# Substitutions in a minibinder against 3-isopropylmalate dehydratase small subunit 1

The target was 3-isopropylmalate dehydratase small subunit 1 from Arabidopsis thaliana.

Target sequence: SAAEPQERKTFHGLCYVVGDNIDTDQIIPAEFLTLVPSNPEEYEKLGSYALVGLPASYKERFVQPGEMKTKYSIIIGGENFGCGSSREHAPVCLGAAGAKAVVAQSYARIFFRNSVATGEVYPLDSEVRVCDECTTGDVATVELREGDSILINHTTGKEYKLKPIGDAGPVIDAGGIFAYARKAGMIPSAAA

Starting binder sequence: MAEFSIRSPAKKILKLLKKLFDFDSDSDVEYWADQFRSYLKEHFGVDDDEDVFDIFRRIWYAYR

This is the structural model for those sequences.
Amino acid sequence: SAAEPQERKTFHGLCYVVGDNIDTDQIIPAEFLTLVPSNPEEYEKLGSYALVGLPASYKERFVQPGEMKTKYSIIIGGENFGCGSSREHAPVCLGAAGAKAVVAQSYARIFFRNSVATGEVYPLDSEVRVCDECTTGDVATVELREGDSILINHTTGKEYKLKPIGDAGPVIDAGGIFAYARKAGMIPSAAA
Amino acid sequence: MAEFSIRSPAKKILKLLKKLFDFDSDSDVEYWADQFRSYLKEHFGVDDDEDVFDIFRRIWYAYR
């Protein structure tokens, strides 16, 4: 049959807004790194601890005490999101909690790579400091496009251009680098 | 137990990774070798961690 237009992937929900230099200890403290992401129960527990390391100045918590999931599907950050030590648990806990996308001014290289490798969240770049113009609880839509992507803040009525996700998009869609590689025939099926 | 050559998958994965990311140090190669090793251990039961690092390092230096 004829190729159909690619349906645009969108994420709609509440924003959780953080500032600059959100490091991996703030995203997932080291004491929780013994939890194994491939174990479904431990994966869910990792989600319940997402961003638990944020300082007390963040009065609204990303995951409420007693909850396993966040009500925020979109994380808005500033410069250098995910800095610090290399931890695959950082994007894993965010995805496990229910976040779909991060929109930040920039990312630590390690966090960006871990996000693509695990396929847990879409790490999207904004040229402007969106975190200065959004408030935790704002309702927004992230729309992934072949060209520039877009963040629409429905609460403020503002729209923001986001850098195209590029070749990382299909990889994240597949569930990470190795899931993509398997689907593409680059690695064999699981050994017997 | 399962046996398979990881050389071809490692080469294809490294080529994909160079397309997706800028590699600028030996630490980048070690990072992705570790990720691949963890995947193989989890999904194929491969226990020989040193073979994966050797394969990734050899391919990396061949691509310089």

All structures were modeled, so every effect on binding described here is a prediction rather than a measurement.

## Around target Phe178 and the C-terminal tail

The first mutant changed binder Tyr39 to Gln and Glu42 to Thr, and was predicted to bind more weakly than the starting design, which remained the incumbent. In helix 2, Tyr39 had rested against target Phe178 and Ile187 and hydrogen-bonded to target Arg182, while Glu42 only grazed the target. The mutant could not be placed reliably, though losing the aromatic ring was a plausible cost.

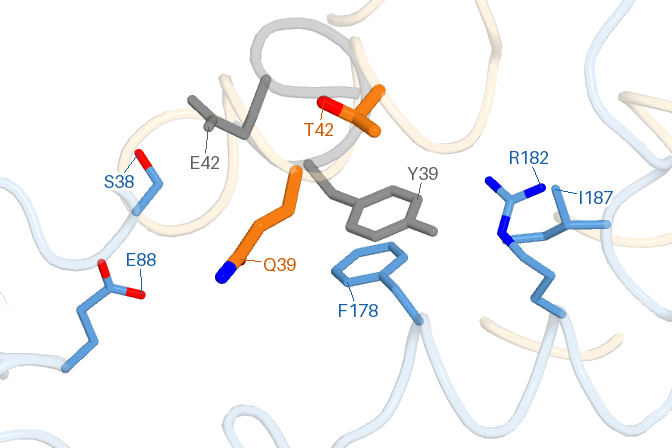
Binder Tyr39 to Gln and Glu42 to Thr, with old side chains in gray, new ones in orange, and target residues including Phe178, Arg182 and Ile187 in blue. These views use one predicted model apiece and draw its polar contacts as dashes; the discussion ignores those that don't recur across predictions.

Changing binder Lys12 to Tyr and Phe44 to Ile was expected to give a weaker binder, and neither substitution was kept. Lys12, in helix 1, had lain against target Met186, and Phe44, in helix 2, had covered target Pro188, Ser189 and Ala190. Isoleucine may cover that stretch less well than a flat ring, but the new pose was too uncertain to tell.

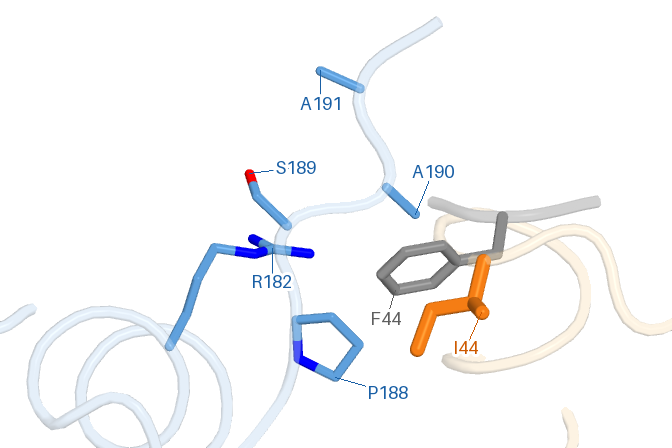
Binder Phe44 to Ile beside target Pro188, Ser189 and Ala190.

A mutant combining binder Ile13 to Tyr, Asp28 to Gln and Tyr31 to Glu was predicted to bind more weakly and was dropped. Ile13 had touched target Phe178 and Ile187, Asp28 had formed salt bridges with target Arg109 and Arg113, and Tyr31 had contacted target Arg113 and Asn114. No dependable pose emerged, so the effects of altered shape and charge could not be separated.

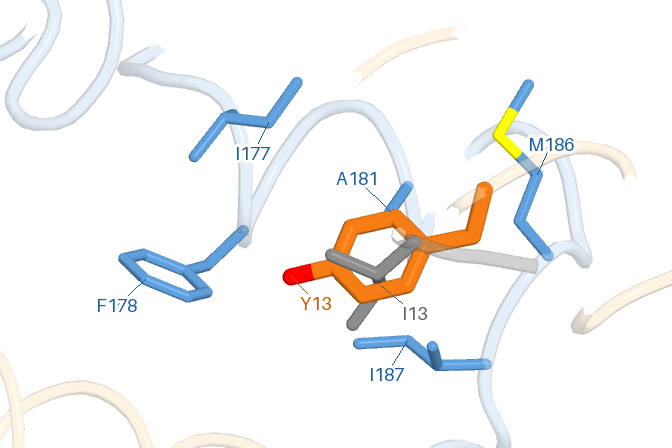
Binder Ile13 to Tyr among target Ile177, Phe178, Met186 and Ile187.

With Ile13 to Lys and Phe44 to Glu, the design was expected to be a weaker binder, and the incumbent stood. Both substitutions put charge where hydrophobic binder side chains had met largely nonpolar target surface. Burying an unpaired charge is costly, which may explain the result, although the mutant's placement was unresolved.

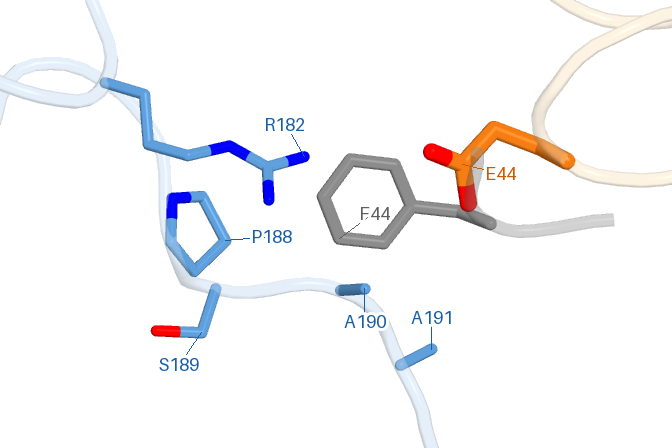
Binder Phe44 to Glu, overlaid on the earlier pose, near target Pro188, Ser189 and Ala190.

## Around target Glu88, Arg113 and Asn114

Binder Lys12 to Asn together with Gln35 to Lys was predicted to bind more tightly, and this mutant became the incumbent. Asn12 kept the contact with target Met186 and added a hydrogen bond to its backbone. In helix 2, Lys35 still lay against target Phe178 while forming a salt bridge with target Glu88, a combination suited to lysine's nonpolar stem and charged tip. Either substitution could have supplied the gain.

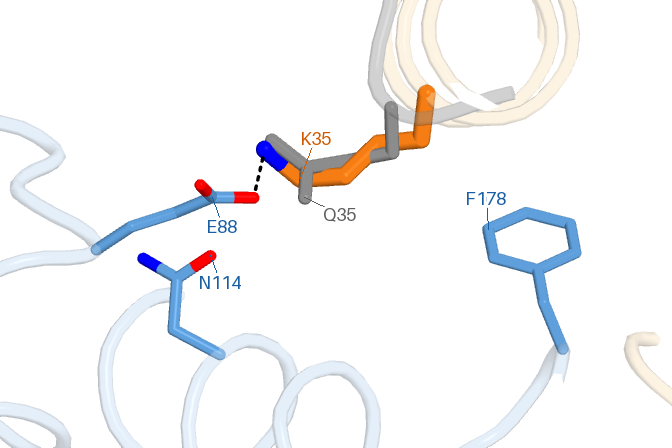
Binder Gln35 to Lys with target Glu88, Asn114 and Phe178.

The next mutant, binder Glu3 to Lys with Tyr31 to Phe, was expected to be a stronger binder and was carried forward. Position 3 had no lasting target contact in either form. Without the hydroxyl, Phe31 lost the hydrogen bond to target Asn114 but sat against it and target Arg113. Binder Lys35 now hydrogen-bonded to that asparagine and touched target Ala117, suggesting that removing the hydroxyl freed a partner for the lysine.

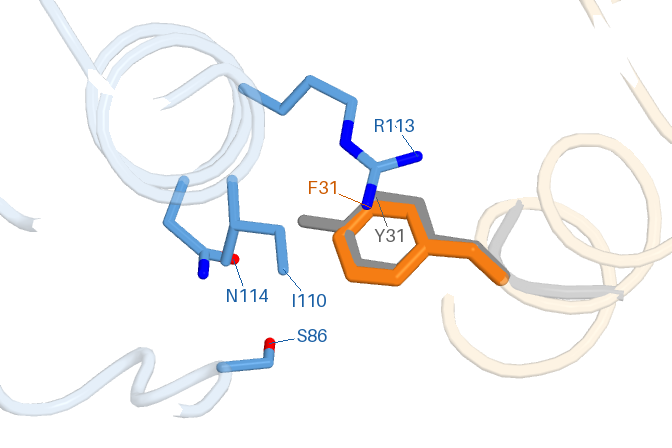
Binder Tyr31 to Phe next to target Ile110, Arg113 and Asn114.

After binder Asp22 to Asn and Trp32 to His, the design was predicted to bind far more weakly and was set aside. Asp22, in a loop, had only brushed target Arg109, whereas Trp32 had spanned target Arg113, Ala117 and Ile177. The smaller, more polar histidine probably could not fill that space, but there was no trustworthy pose to confirm this.

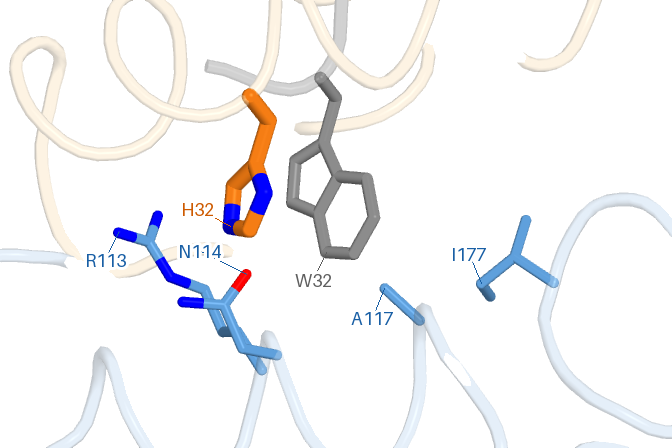
Binder Trp32 to His, overlaid on the earlier pose, with target Arg113, Ala117 and Ile177.

## The target's tail and the surface near Val171

Binder Phe4 to Trp, Phe36 to Tyr and Phe44 to Ile were together expected to make a weaker binder, leaving the incumbent in place. Trp4 retained the contact with target Pro188, and Tyr36 reached target Ile187 as well as Phe178. Ile44, however, touched only target Ser189, where phenylalanine had covered Pro188, Ala190 and Ala191. Reduced coverage of the tail was one possible cause.

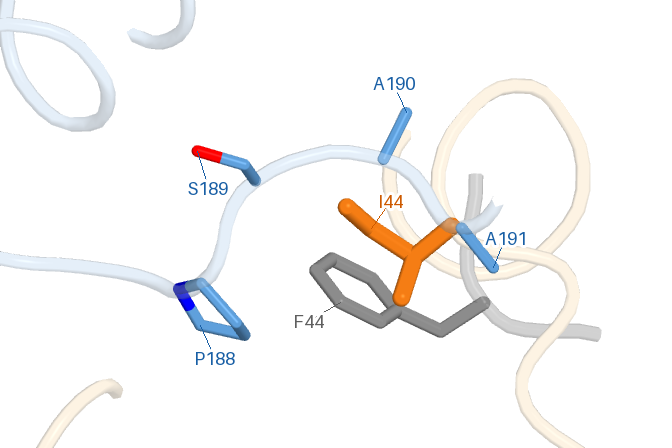
Binder Phe44 to Ile along target Pro188 through Ala191.

The mutant with binder Leu20 to Phe and Phe31 to Tyr was predicted to bind more weakly and was not retained. Phe20, in helix 1, kept target Asp167 and Val171 and added Ile177, which binder Trp32 ceased to touch. Tyr31 again hydrogen-bonded to target Asn114, while binder Lys35 lost its contacts with target Asn114 and Ala117. Each new side chain appeared to gain at a neighbor's expense.

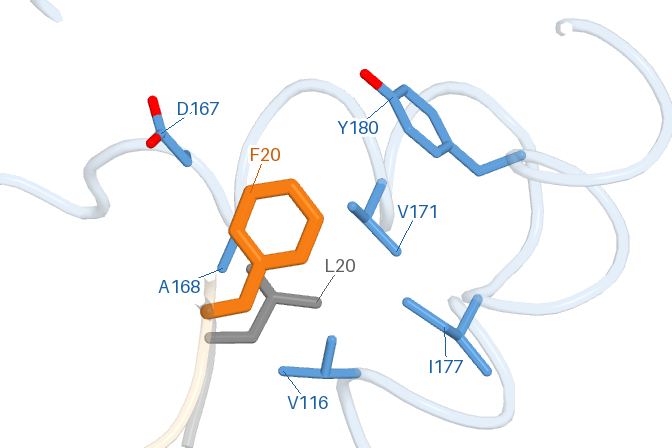
Binder Leu20 to Phe facing target Asp167, Val171 and Ile177.

Combining binder Pro9 to Asp, Asp22 to Pro and Phe44 to Tyr gave a design expected to be a stronger binder, and it took over as incumbent. Asp9 preserved the contact with target Ile187. The backbone of Pro22 hydrogen-bonded to target Arg113, which lost its salt bridge with binder Asp28. Tyr44 lay against target Ala191 and Ala192 and hydrogen-bonded to the backbone of target Pro188. The new hydrogen bonds or a stiffer loop might have helped.

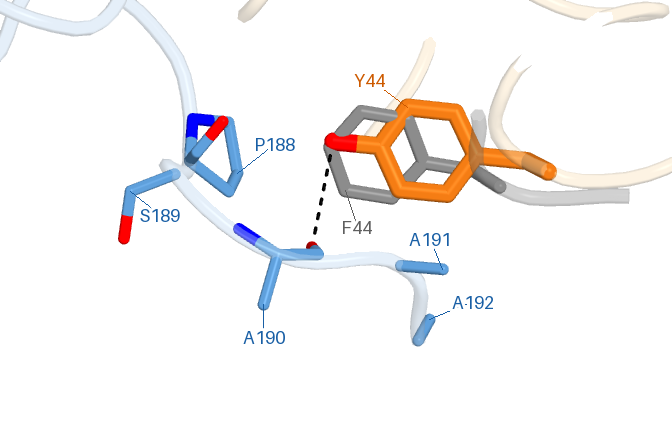
Binder Phe44 to Tyr along target Pro188 through Ala192.

## Charged partners at target Arg182 and Glu88

Binder His43 to Asp and Asp54 to Glu left predicted binding about the same, so the incumbent stayed. Asp43 formed a salt bridge with target Arg182, which histidine had scarcely reached, and position 54 remained off the interface. Losses elsewhere may have offset this: binder Tyr39 gave up its hydrogen bond to that arginine, and binder Phe36 and Tyr44 drew back from target Phe178 and Ala191, respectively.

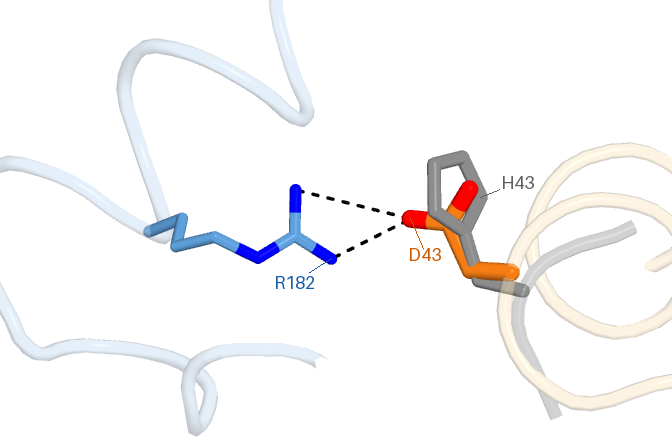
Binder His43 to Asp opposite target Arg182.

With binder Asp9 to Thr and Lys35 to Gln, the mutant was predicted to bind more weakly and was discarded. Thr9 still touched target Ile187, but Gln35 retained only target Phe178, losing Glu88, Asn114 and Ala117. The binder also shifted, rearranging its contacts with target Arg109 and Arg113. Neutral glutamine cannot form a salt bridge, making position 35 the likelier cause.

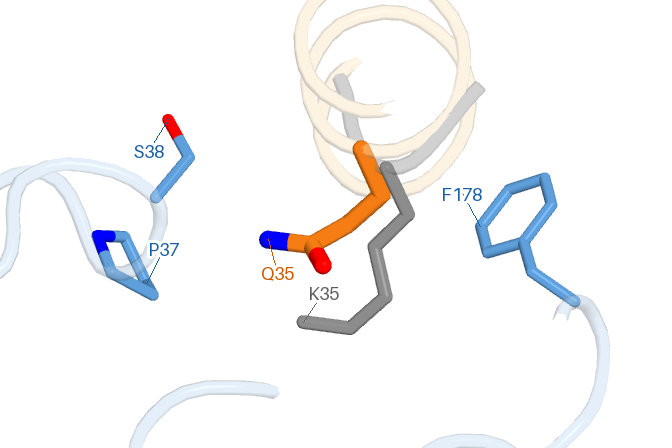
Binder Lys35 to Gln, with the old binder overlaid on the new pose, near target Pro37, Ser38 and Phe178.

A mutant carrying binder Ala2 to Arg, His43 to Asp and Phe53 to Leu was predicted to bind more tightly and became the incumbent. Arg2 reached target Pro188, where alanine had made no steady contact, Asp43 paired with target Arg182, and position 53 stayed off the interface. Binder Lys19 met target Asp167 and binder Asp24 paired with target Arg113, while binder Leu17, Pro22 and Phe36 lost contacts. Since Asp43 had brought no net gain earlier, its salt bridge was probably not the whole explanation.

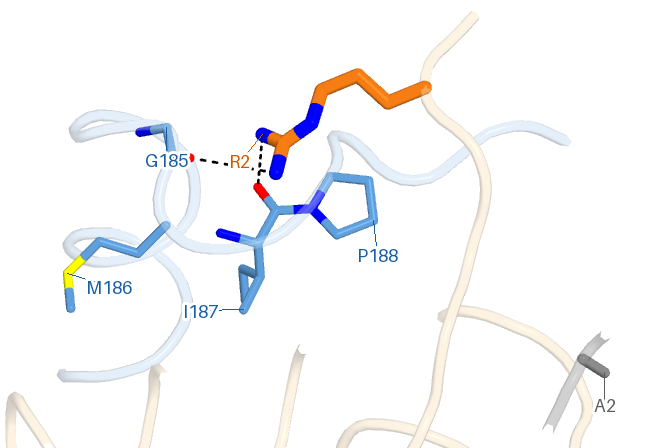
Binder Ala2 to Arg, with the old binder overlaid on the new pose, beside target Gly185 through Pro188.

## Near target Ile177 and Phe178, and behind the interface

Binder Phe36 to Trp with Glu42 to Leu was expected to be a much weaker binder and was rejected. Trp36 pressed against target Phe178, which phenylalanine now only skimmed, and position 42 had no steady contact. Binder Asp28 and Tyr39 also gained interactions, so the contacts did not explain the loss. The larger ring may have strained the binder's own packing.

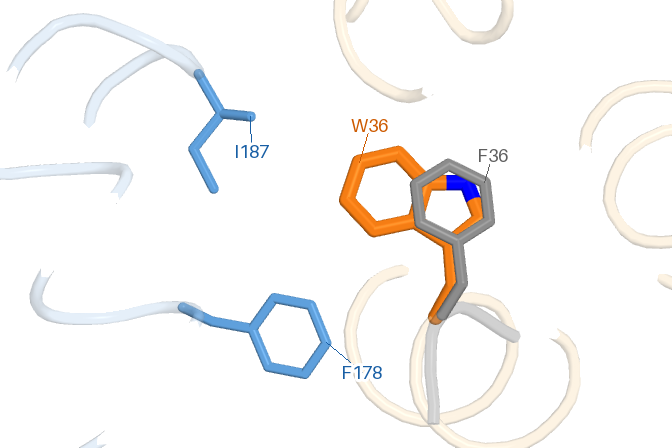
Binder Phe36 to Trp with target Phe178 and Ile187.

Substituting binder Ile6 to Leu and Leu14 to Tyr produced a mutant predicted to bind far more weakly, and the incumbent held. Neither helix 1 position touched the target steadily, before or after. Elsewhere, binder Lys19, Asp24 and Trp32 lost contacts as Leu17, Asp28 and Phe36 gained them. This suggested an indirect effect through helix packing, without accounting for its size.

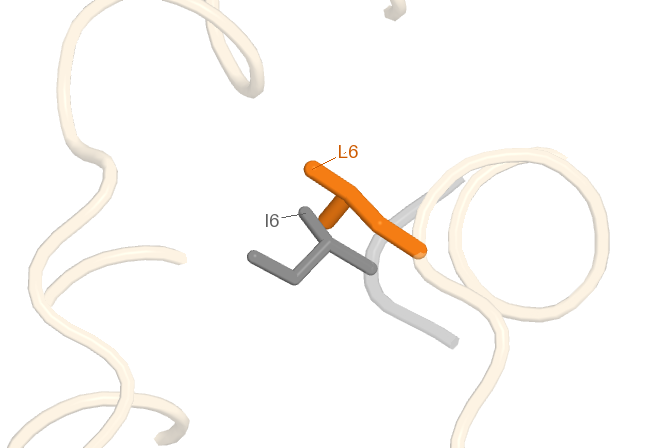
Binder Ile6 to Leu, with no target residue near enough to be drawn.

For binder Leu17 to Val and Glu42 to Leu, predicted binding was essentially unchanged, and neither was adopted. Both leucine and valine at position 17 made only glancing contact with target Ile177, and Leu42 just grazed target Ser38. The apparent tolerance of Leu42 pointed to Trp36 as the problem in their earlier pairing.

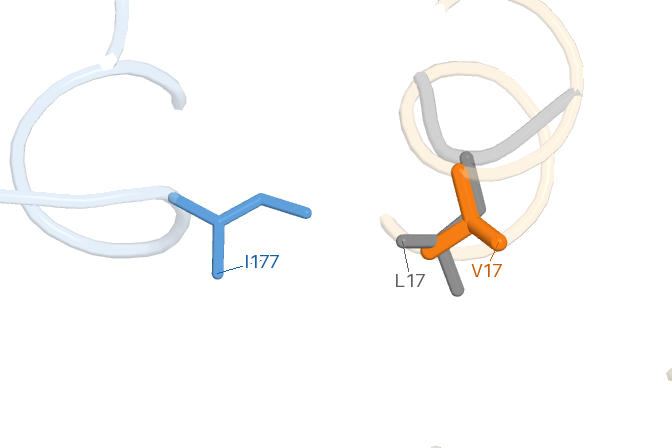
Binder Leu17 to Val near target Ile177.

Pairing binder Phe36 to Trp with Arg64 to Gln gave a design predicted to bind much more weakly, which was not kept. The terminal position 64 had no steady target contact. Trp36 again settled against target Phe178 and binder Asp28 engaged target Arg113, so the cost presumably lay outside these added contacts.

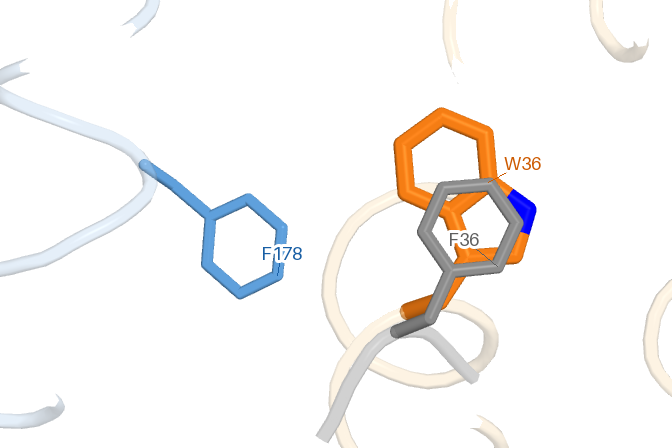
Binder Phe36 to Trp beside target Phe178.

The mutant with binder Phe23 to Ile, Phe36 to Trp and Val52 to Ile was expected to be a far weaker binder and did not replace the incumbent. Positions 23 and 52 lay off the interface, while Trp36 met target Phe178 and Ile187. Despite gains elsewhere, binder Asp24 lost its salt bridges to target Arg109 and Arg113, and binder Phe31 left target Ile110. Trp36 was again the main suspect, though it was never tried alone.

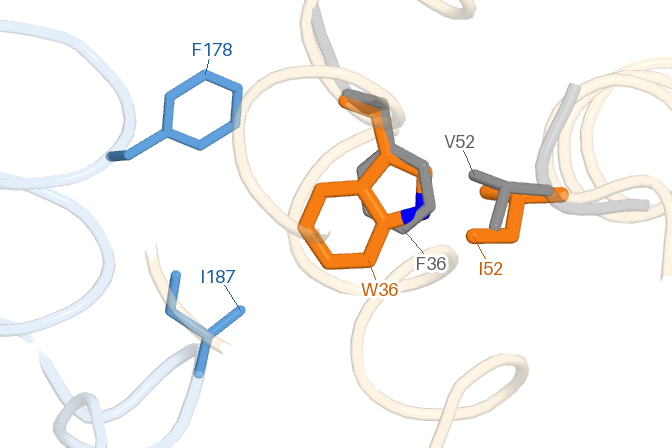
Binder Phe36 to Trp and Val52 to Ile, with target Phe178 and Ile187.

## The whole interface

The best design carried Ala2 to Arg, Glu3 to Lys, Pro9 to Asp, Lys12 to Asn, Asp22 to Pro, Tyr31 to Phe, Gln35 to Lys, His43 to Asp, Phe44 to Tyr and Phe53 to Leu. Its interface was modeled with confidence, and it was predicted to bind far more tightly than the starting design.

Final binder sequence: MRKFSIRSDAKNILKLLKKLFPFDSDSDVEFWADKFRSYLKEDYGVDDDEDVLDIFRRIWYAYR

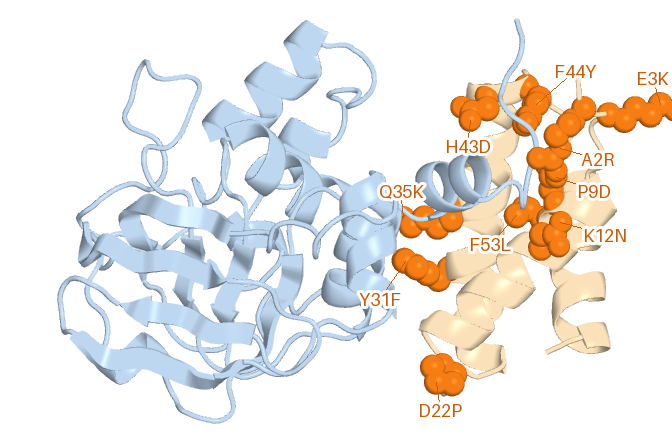
The final complex, with the target in pale blue, the binder in pale orange and side chains that differ from the start as orange spheres.

The predictions favored a hydrophobic center, with binder Ile13, Leu16, Leu20, Trp32 and Tyr39 covering target Val171, Ile177, Phe178, Tyr180, Met186 and Ile187, and binder Phe21 and Phe31 lying against the helix bearing target Arg113. Around it they favored complementary charges: lysine at binder position 35 for target Glu88, aspartates at 24 and 28 for the target's Arg109 and Arg113 patch and, less clearly, aspartate at 43 for target Arg182. Along the target's tail, they favored side chains able to hydrogen-bond to its backbone, such as binder Asn12 and the aromatic Tyr44.

Because substitutions came in groups, these preferences remained inferences. On the binder, the predictions argued against tryptophan at 36 most strongly, and also against histidine at 32, charge at 13 or 44, loss of the ring at 39 or 44, and a hydroxyl at 31 competing with Lys35. They also favored leaving Ile6 and Leu14 in place, even though neither made steady contact with the target.